# Side-chain preferences of an antibody Fv against a Thoeris anti-defense 2-like protein

The target is a Thoeris anti-defense 2-like domain-containing protein from Bacilli.

Target sequence: MNIAEAARISKKTQKGITRKSWTPKGPTILPTNTKSGCIVELYRLHDSLTPRWQPSADDLLADDWEPVGYLDKRD

Starting Fv, numbered sequentially along each chain: VH: QVQLVQSGAEVKKPGASVKVSCKASGYLSTYSQTEWVRQAPRQGLEWMGEISQRRGSTRLNQKFKDRVTMTRDTSTSTVYMELSSLRSEDTAVYYCARRDFLDDEEYWGQGTLVTVSS VL: DIVMTQTPLSLSVTPGQPASISCRSSQSLEHEYVPNLLYWYLHKPGQPPQLLIYEVSNRYSGVPDRFSGSGSGTDFTLKISRVEAEDVGVYYCMQSTLPPHTFGGGTKVEIK

In silico complex, binder last:
Amino acid sequence: MNIAEAARISKKTQKGITRKSWTPKGPTILPTNTKSGCIVELYRLHDSLTPRWQPSADDLLADDWEPVGYLDKRD
Amino acid sequence: QVQLVQSGAEVKKPGASVKVSCKASGYLSTYSQTEWVRQAPRQGLEWMGEISQRRGSTRLNQKFKDRVTMTRDTSTSTVYMELSSLRSEDTAVYYCARRDFLDDEEYWGQGTLVTVSS
Amino acid sequence: DIVMTQTPLSLSVTPGQPASISCRSSQSLEHEYVPNLLYWYLHKPGQPPQLLIYEVSNRYSGVPDRFSGSGSGTDFTLKISRVEAEDVGVYYCMQSTLPPHTFGGGTKVEIK
């Protein structure tokens, strides 16, 4: 799906989004309406959070966006 | 207003362990991380590691990796740092800091003095 | 580890005069996904460190306008346009681009 479709699901589910091409070691993105913007979670190897994701044009135009499953929620 | 309250000062013998707690009052999202920073007398600040509130996973400074354990208790909003095999060089003030990425704010505990002496 | 080098080691400033502190990283703090993660802290005795500047140039909540940060890549600067008595303490830069997070050695600022 495109980023807008994925972001709409993210807002409803409170889960992040990622690209298929980024798996398994790429980031997970959490869109927010805060001054943190889109939060980056560096998946599987680092588990750190960083605010203010810097998308590329390719990221914005990509069609391989998908919501992250329940496996990334540990609460 | 969020506050981080740390456990009280401790005096330990070389070879012992210390466990410092850091409790958050007020609301903090699960999209937060707690870091531990220490300062030995007349020294600079030194990062010890961090723990993710959401995942419970840790990233430890390799200098301490075999001696430091960090855990969290989500039900009490408390993070723990345990330092084992204490040496006199571990005498320091230990600070917890927590960043909540949904409000983009950073909070610091008051510090915990750990003294290691024979 | 990324080494953060601060200059000067100490600074004695007449009240109301400007101050400038340099921080250099041993490698670029640029990251593919996020801004330069370079921070400035003020540490006063008996208090926890206080965040002044986040991500190079953004003043943290409640920090006066006289504090400003600049730089990119490996070279960063904290400026205080007009030093006041309350600004006394040790200033640290810190990077969180690559673990372990590392602090500079500190710059002690005093009023002369």

All structures and binding changes are predictions from a computational model, not measurements.

## The heavy-chain loops and neighbouring light-chain positions

The first variant, heavy-chain Q33Y/S57E, ranks lower than the starting design, which remains the reference, the best design so far. In that design, heavy-chain Gln33 in CDR-H1 lies against target Ser48 and Leu49 and hydrogen-bonds to the Leu49 backbone, while Ser57 in CDR-H2 hydrogen-bonds to target Asp47. A glutamate could be repelled by that aspartate, but the variant cannot be placed reliably on the target, so its contacts are unknown.

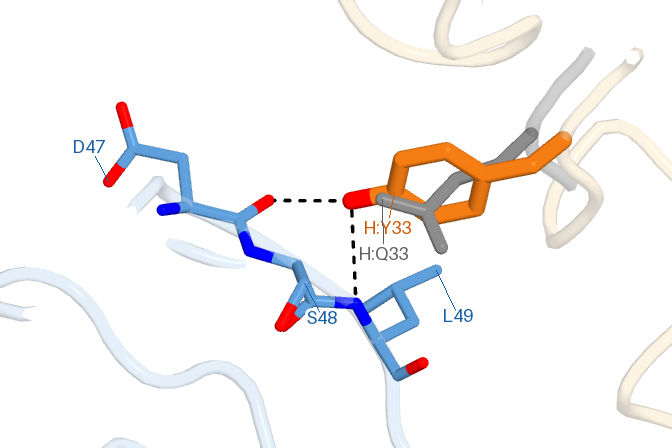
Heavy-chain Q33Y beside target Asp47, Ser48 and Leu49, with the old side chain gray, the new one orange and target residues blue. Here and below, any dashes link polar atoms that lie close in one sampled model; the text counts only contacts that most of the models share.

Heavy-chain L102G with light-chain Y33T is disfavored by the calculation. Leu102 in CDR-H3 originally rests on target Thr32, and Tyr33 in CDR-L1 covers target Pro27 and Leu42. Both substitutions remove packing surface, a plausible cost, although the modelled complex is too uncertain to confirm it.

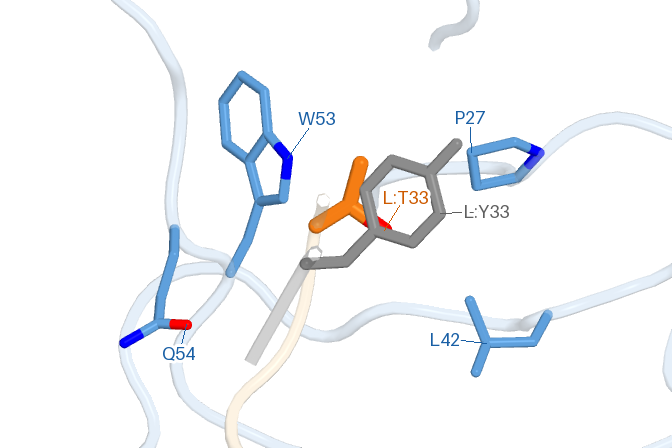
Light-chain Y33T with target Pro27, Leu42, Trp53 and Gln54.

Combining heavy-chain F101M with light-chain Y54V leaves the ranking about the same, and neither substitution is kept. In CDR-H3, methionine preserves the backbone hydrogen bond to target Ser36 and the packing against Leu49 and Pro51, but loses the phenylalanine's contact with Ile39. The framework valine only grazes target Arg52, where tyrosine had packed. A new hydrogen bond from heavy-chain Arg54 to the target Leu71 backbone may offset these losses.

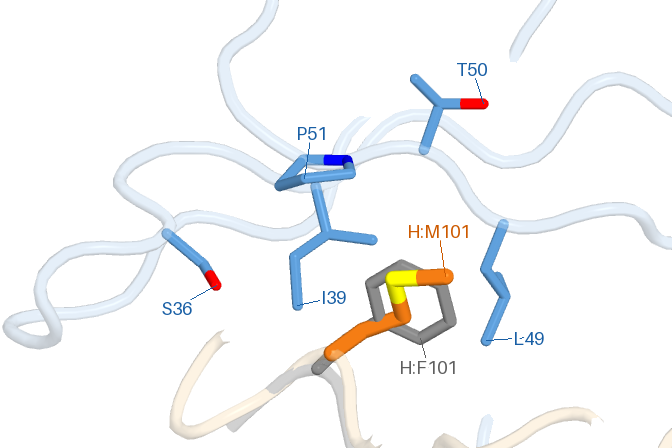
Heavy-chain F101M among target Ser36, Ile39, Leu49, Thr50 and Pro51.

Heavy-chain S52G/F101L with light-chain E32K ranks higher and becomes the reference. Heavy-chain Leu101 retains the contacts with target Ser36, Ile39, Leu49 and Pro51 and adds Thr50, suggesting that a branched aliphatic group fits this largely nonpolar patch. The other substituted positions are marginal to the interface before and after. Near the new glycine, however, heavy-chain Arg55 gains packing against target Leu45 and a backbone hydrogen bond to Asp47, so an adjustment of CDR-H2 may also contribute.

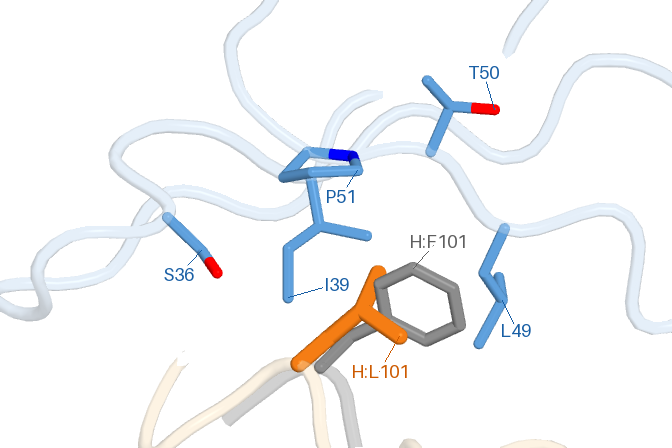
Heavy-chain F101L with target Ser36, Ile39, Leu49, Thr50 and Pro51.

The calculation is essentially indifferent to heavy-chain L101S with light-chain H31M, and the reference stands. Serine keeps the backbone bond to target Ser36 and contact with Ile39 but gives up Leu49, Thr50 and Pro51. Methionine meets target Leu42 as histidine did, and heavy-chain Leu102 gains a backbone bond to target Ser36. The contacts do not readily explain why so much lost packing is tolerated.

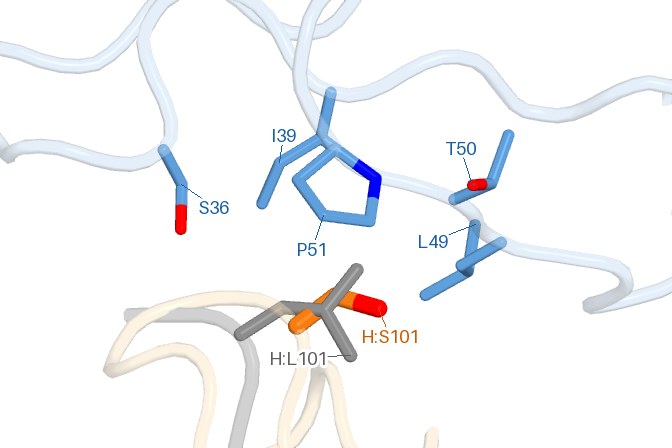
Heavy-chain L101S facing target Ser36, Ile39 and Leu49 to Pro51.

## CDR-H2 and the target surface around Asp47

Heavy-chain G52Y/D104W is expected to hurt binding greatly. Tryptophan reaches target Pro51 but forfeits the aspartate's salt bridge to Arg52 and its packing against Lys35. Tyrosine finds target Leu49, while nearby heavy-chain Arg55 loses its salt bridge to target Glu41 and its backbone bond to Asp47. The added aromatic surface appears to be poor compensation for these polar interactions.

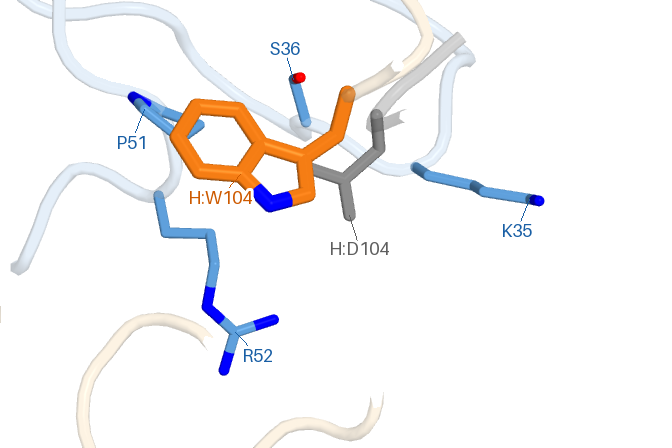
Heavy-chain D104W with target Lys35, Ser36, Pro51 and Arg52.

The heavy-chain variant Q33K/G52D/D104S ranks below the reference. Lys33 trades a hydrogen bond to the target Asp47 backbone for bonds to Ser48 and the Leu49 backbone, and heavy-chain Asp52 finds no lasting partner. Heavy-chain Ser104 hydrogen-bonds to target Ser36 and Arg52 in place of the salt bridge. Losing that charge pair, or placing an acid near target Asp47, could account for the result.

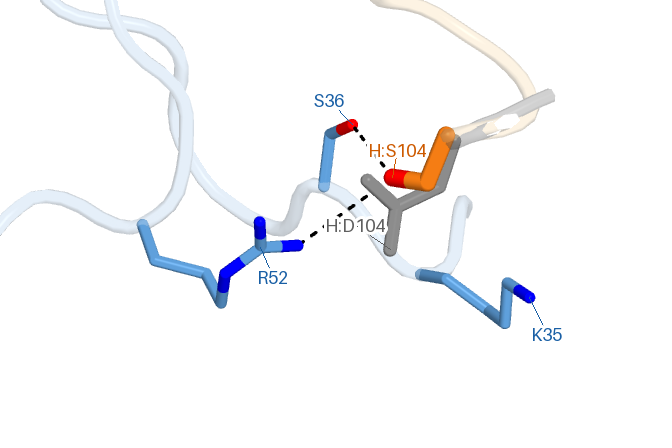
Heavy-chain D104S beside target Lys35, Ser36 and Arg52.

The calculation disfavors heavy-chain R55Q/S57D. In the reference, Arg55 forms salt bridges with target Glu41, Asp47 and Asp75, whereas glutamine holds no persistent contact. Heavy-chain Asp57 still lies against target His46 but loses the serine's contacts with Asp47. Removing a positive charge while adding a negative one probably suits this acidic surface poorly.

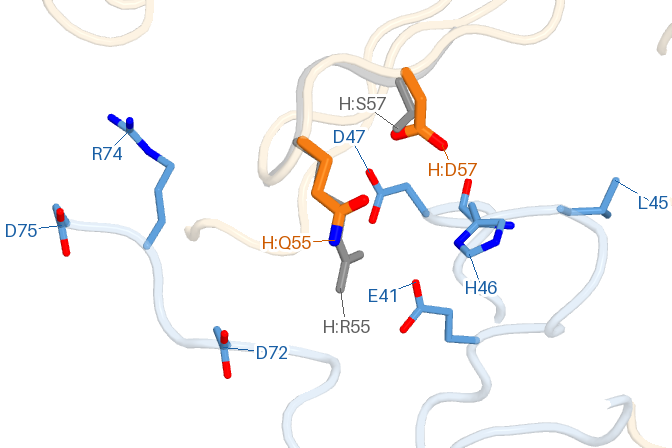
Heavy-chain R55Q/S57D with target Glu41, His46, Asp47 and Asp75.

A lower rank also follows heavy-chain S57L/R99K with light-chain L37H. Heavy-chain Leu57 touches target Asp47 but lacks the serine's backbone bond to it and the contact with His46. Heavy-chain position 99 contributes little direct contact in either form, and light-chain His37 meets target Thr50 as leucine did. The clearest changes thus lie in CDR-H2, where leucine may be too bulky.

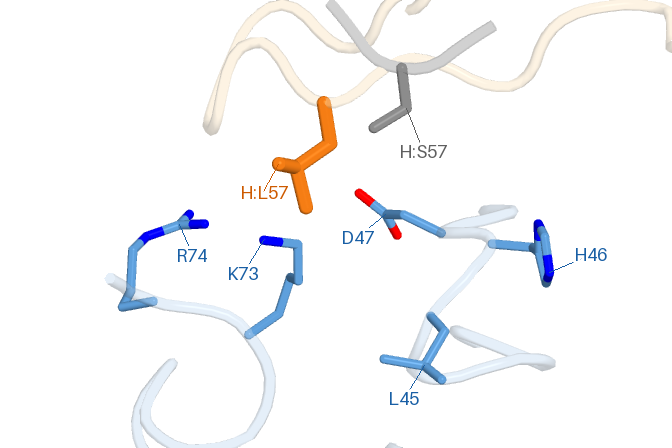
Heavy-chain S57L near target Leu45, His46 and Asp47.

Heavy-chain G52L/S57T is expected to hurt. Leucine adds packing against target Asp47 and Leu49, but threonine loses the contact with His46 and the backbone bond to Asp47. Heavy-chain Arg54 and Arg55 both lose their salt bridges to target Glu41. As with tyrosine, filling heavy-chain position 52 seems to gain local contact at the expense of the surrounding loop.

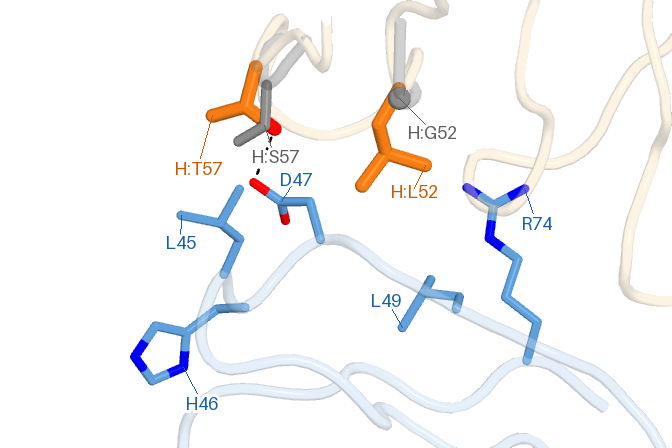
Heavy-chain G52L/S57T alongside target Leu45, His46, Asp47 and Leu49.

## CDR-L1 and the heavy-chain polar contacts

Light-chain P35Y/N36I is favored by the calculation, and both substitutions enter the reference. The original proline lies against target Arg52 and Gln54; tyrosine packs against Gln54 and also hydrogen-bonds to it, which a proline side chain cannot do. Light-chain position 36 has no stable contact before or after, while heavy-chain Arg59 gains a hydrogen bond to target Ser48. Tyrosine is the likelier contributor, although isoleucine could act through loop shape.

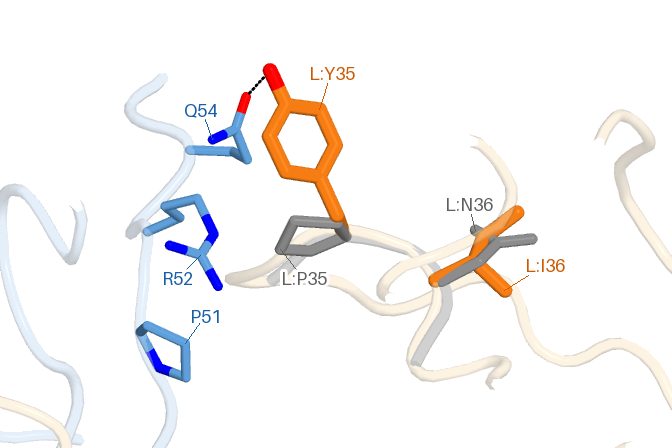
Light-chain P35Y/N36I with target Pro51, Arg52 and Gln54.

Heavy-chain Q33L/R55E with light-chain L37N ranks far below this reference. Leucine cannot reproduce the glutamine's hydrogen bond to the target Asp47 backbone, glutamate loses the arginine's salt bridges to Glu41 and Asp47, and asparagine scarcely reaches target Thr50. Backbone bonds from heavy-chain Gly56 and Ser57 to target Asp47 also disappear, consistent with the reversed charge pushing CDR-H2 away from the acidic patch.

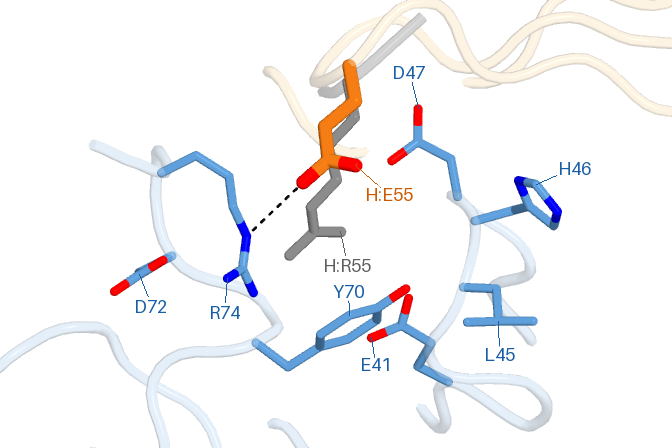
Heavy-chain R55E with target Glu41, Leu45, Asp47 and Tyr70.

Heavy-chain L102D with light-chain H31N is expected to help, and the pair is carried forward. In the preceding reference, Leu102 only brushes target Thr32, Thr34 and Ile39. Aspartate packs against Thr34 and forms a main-chain hydrogen bond with the backbone of target Lys35, whose positive charge may also suit a nearby acid. Heavy-chain Tyr31 now settles onto target Thr32, Thr34 and Ile39, perhaps using space the leucine vacates. Light-chain Asn31 loses the histidine's contact with target Leu42, so the visible gains are on the heavy chain, though neither substitution is tested alone.

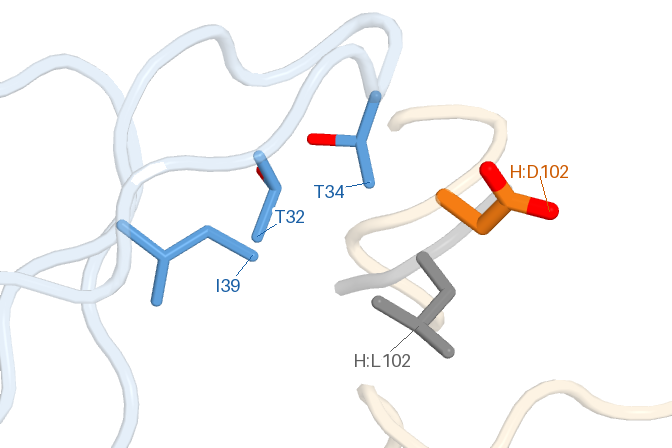
Heavy-chain L102D beside target Thr32, Thr34 and Ile39.

Against the updated reference, heavy-chain D102Y with light-chain Y33D/Y35H ranks lower. Heavy-chain Tyr102 contacts target Thr32 and Thr34 but loses the Lys35 backbone bond, and heavy-chain Tyr31 gives up its recently acquired packing. Light-chain Asp33 gains a salt bridge to target Arg44 while losing the ring's contacts with Trp22 and Pro27. Light-chain His35 retains packing but not the hydrogen bond to target Gln54. Any of these losses could outweigh the new charge pair.

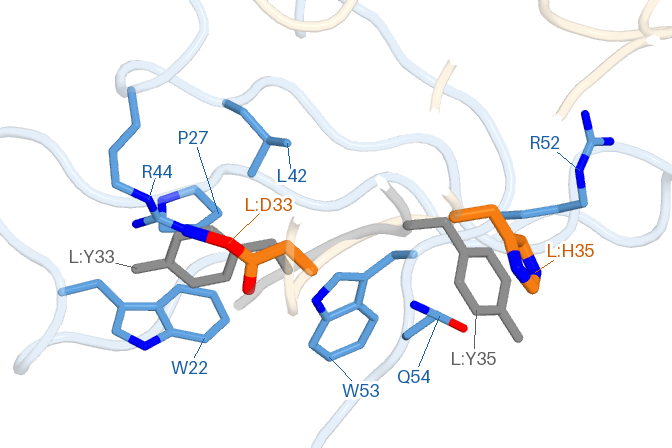
Light-chain Y33D/Y35H with target Trp22, Pro27, Leu42, Arg44, Arg52 and Gln54.

## The target's nonpolar patch and its charged flanks

The calculation strongly disfavors heavy-chain L101N with light-chain Y35T. Asparagine keeps a backbone bond to target Ser36 but none of the leucine's packing, including that against Ile39, Leu49, Thr50 and Pro51. Threonine still engages target Gln54 but no longer covers Arg52. Since serine was tolerated at heavy-chain position 101 in an earlier background, polarity alone is an insufficient explanation; the cost may come from the amide's particular fit or from weakening both loops together.

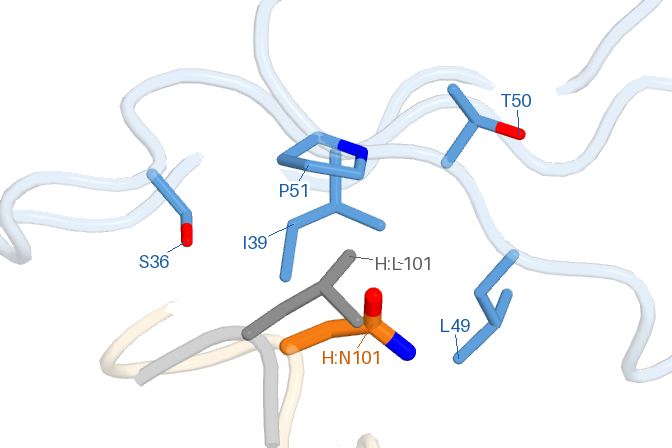
Heavy-chain L101N among target Ser36, Ile39, Leu49, Thr50 and Pro51.

Heavy-chain R55N/S57G ranks about level with the reference and is not adopted. Neither new residue maintains contact with the target, so the arginine's salt bridges to Glu41 and Asp47 and the serine's packing against His46 and Asp47 are lost. The contacts do not explain this neutral result, which shows that heavy-chain Arg55 is dispensable in at least one modelled setting.

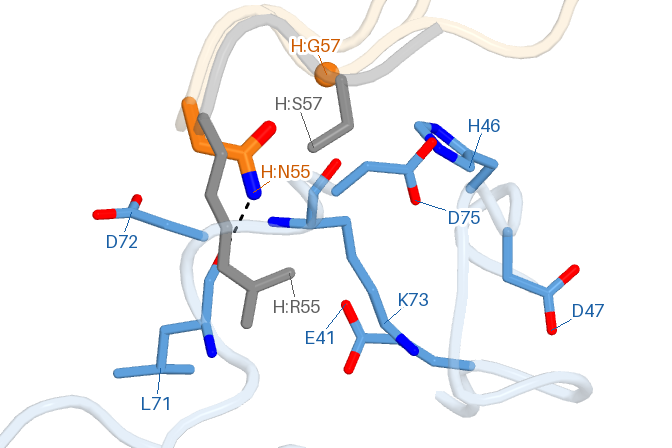
Heavy-chain R55N/S57G near target Glu41, His46 and Asp47.

When heavy-chain R55N is paired with light-chain Y35E, the variant ranks lower. Asparagine again lacks the arginine's salt bridges. Glutamate touches target Gln54 but loses the tyrosine's hydrogen bond to it and the packing against Arg52, with no salt bridge in return. Comparison with the previous variant points to the loss of light-chain Tyr35, although heavy-chain Gly57 may have helped accommodate the asparagine there.

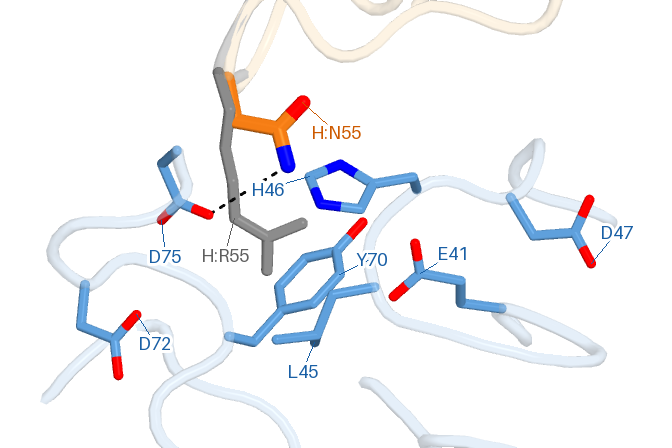
Heavy-chain R55N with target Glu41, Leu45, His46 and Asp47.

Heavy-chain Q33K/D102L/D103Y is expected to hurt substantially. Lys33 fails to engage the target, whereas glutamine bonded to the backbones of Asp47 and Leu49. The restored leucine contacts target Thr32 and Thr34 but lacks the Lys35 backbone bond, and the new tyrosine packs against target Thr34 in place of an acid at the edge of Lys35. Heavy-chain Tyr31 again loses target Thr32, Thr34 and Ile39, supporting the inference that bulky residues at position 102 compete with it.

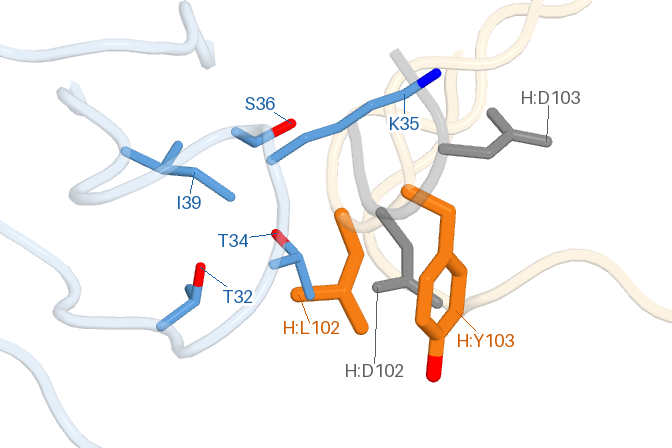
Heavy-chain D102L/D103Y with target Thr32, Thr34, Lys35, Ser36 and Ile39.

## The interface as a whole

The best design overall carries heavy-chain S52G/F101L/L102D and light-chain H31N/E32K/P35Y/N36I. It ranks far higher than the starting design, and its interface is predicted with confidence.

Final Fv sequence: VH: QVQLVQSGAEVKKPGASVKVSCKASGYLSTYSQTEWVRQAPRQGLEWMGEIGQRRGSTRLNQKFKDRVTMTRDTSTSTVYMELSSLRSEDTAVYYCARRDLDDDEEYWGQGTLVTVSS VL: DIVMTQTPLSLSVTPGQPASISCRSSQSLENKYVYILLYWYLHKPGQPPQLLIYEVSNRYSGVPDRFSGSGSGTDFTLKISRVEAEDVGVYYCMQSTLPPHTFGGGTKVEIK

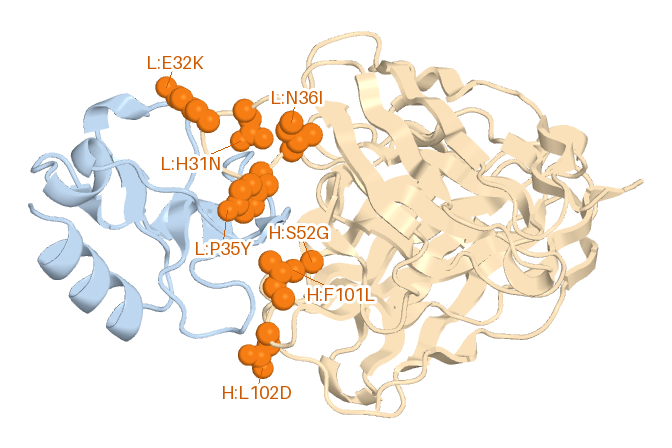
The final complex, with the target pale blue, the binder pale orange and side chains that differ from the start as orange spheres.

Because every variant combines substitutions, the preferences of single positions remain inferences. In CDR-H3, the predictions favor heavy-chain Leu101 over target Ile39 and Leu49 to Pro51, with its backbone bonded to Ser36. Phenylalanine, methionine and serine are accommodated in some backgrounds, whereas the asparagine variant fares poorly. Beside it, they favor heavy-chain Asp102 and Asp104 toward target Lys35 and Arg52, with room left for heavy-chain Tyr31 to pack.

Along target His46 to Leu49, the predictions favor heavy-chain Gln33 for hydrogen bonding to the backbone, glycine at heavy-chain position 52, and serine or glycine at 57. Heavy-chain Arg55 complements target Glu41 and Asp47, although asparagine is tolerated there alongside Gly57. On the light chain, they favor Tyr33 against target Trp22, Pro27 and Leu42, Tyr35 against target Arg52 and Gln54, and Leu37 against target Thr50.

The calculation argues against adding acids to CDR-H2 near target Asp47, enlarging heavy-chain positions 52, 57 or 102, removing the heavy-chain Asp104 salt bridge, and exchanging the CDR-L1 tyrosines for smaller polar residues. Added bulk is generally disfavored where it costs neighbouring residues their own contacts.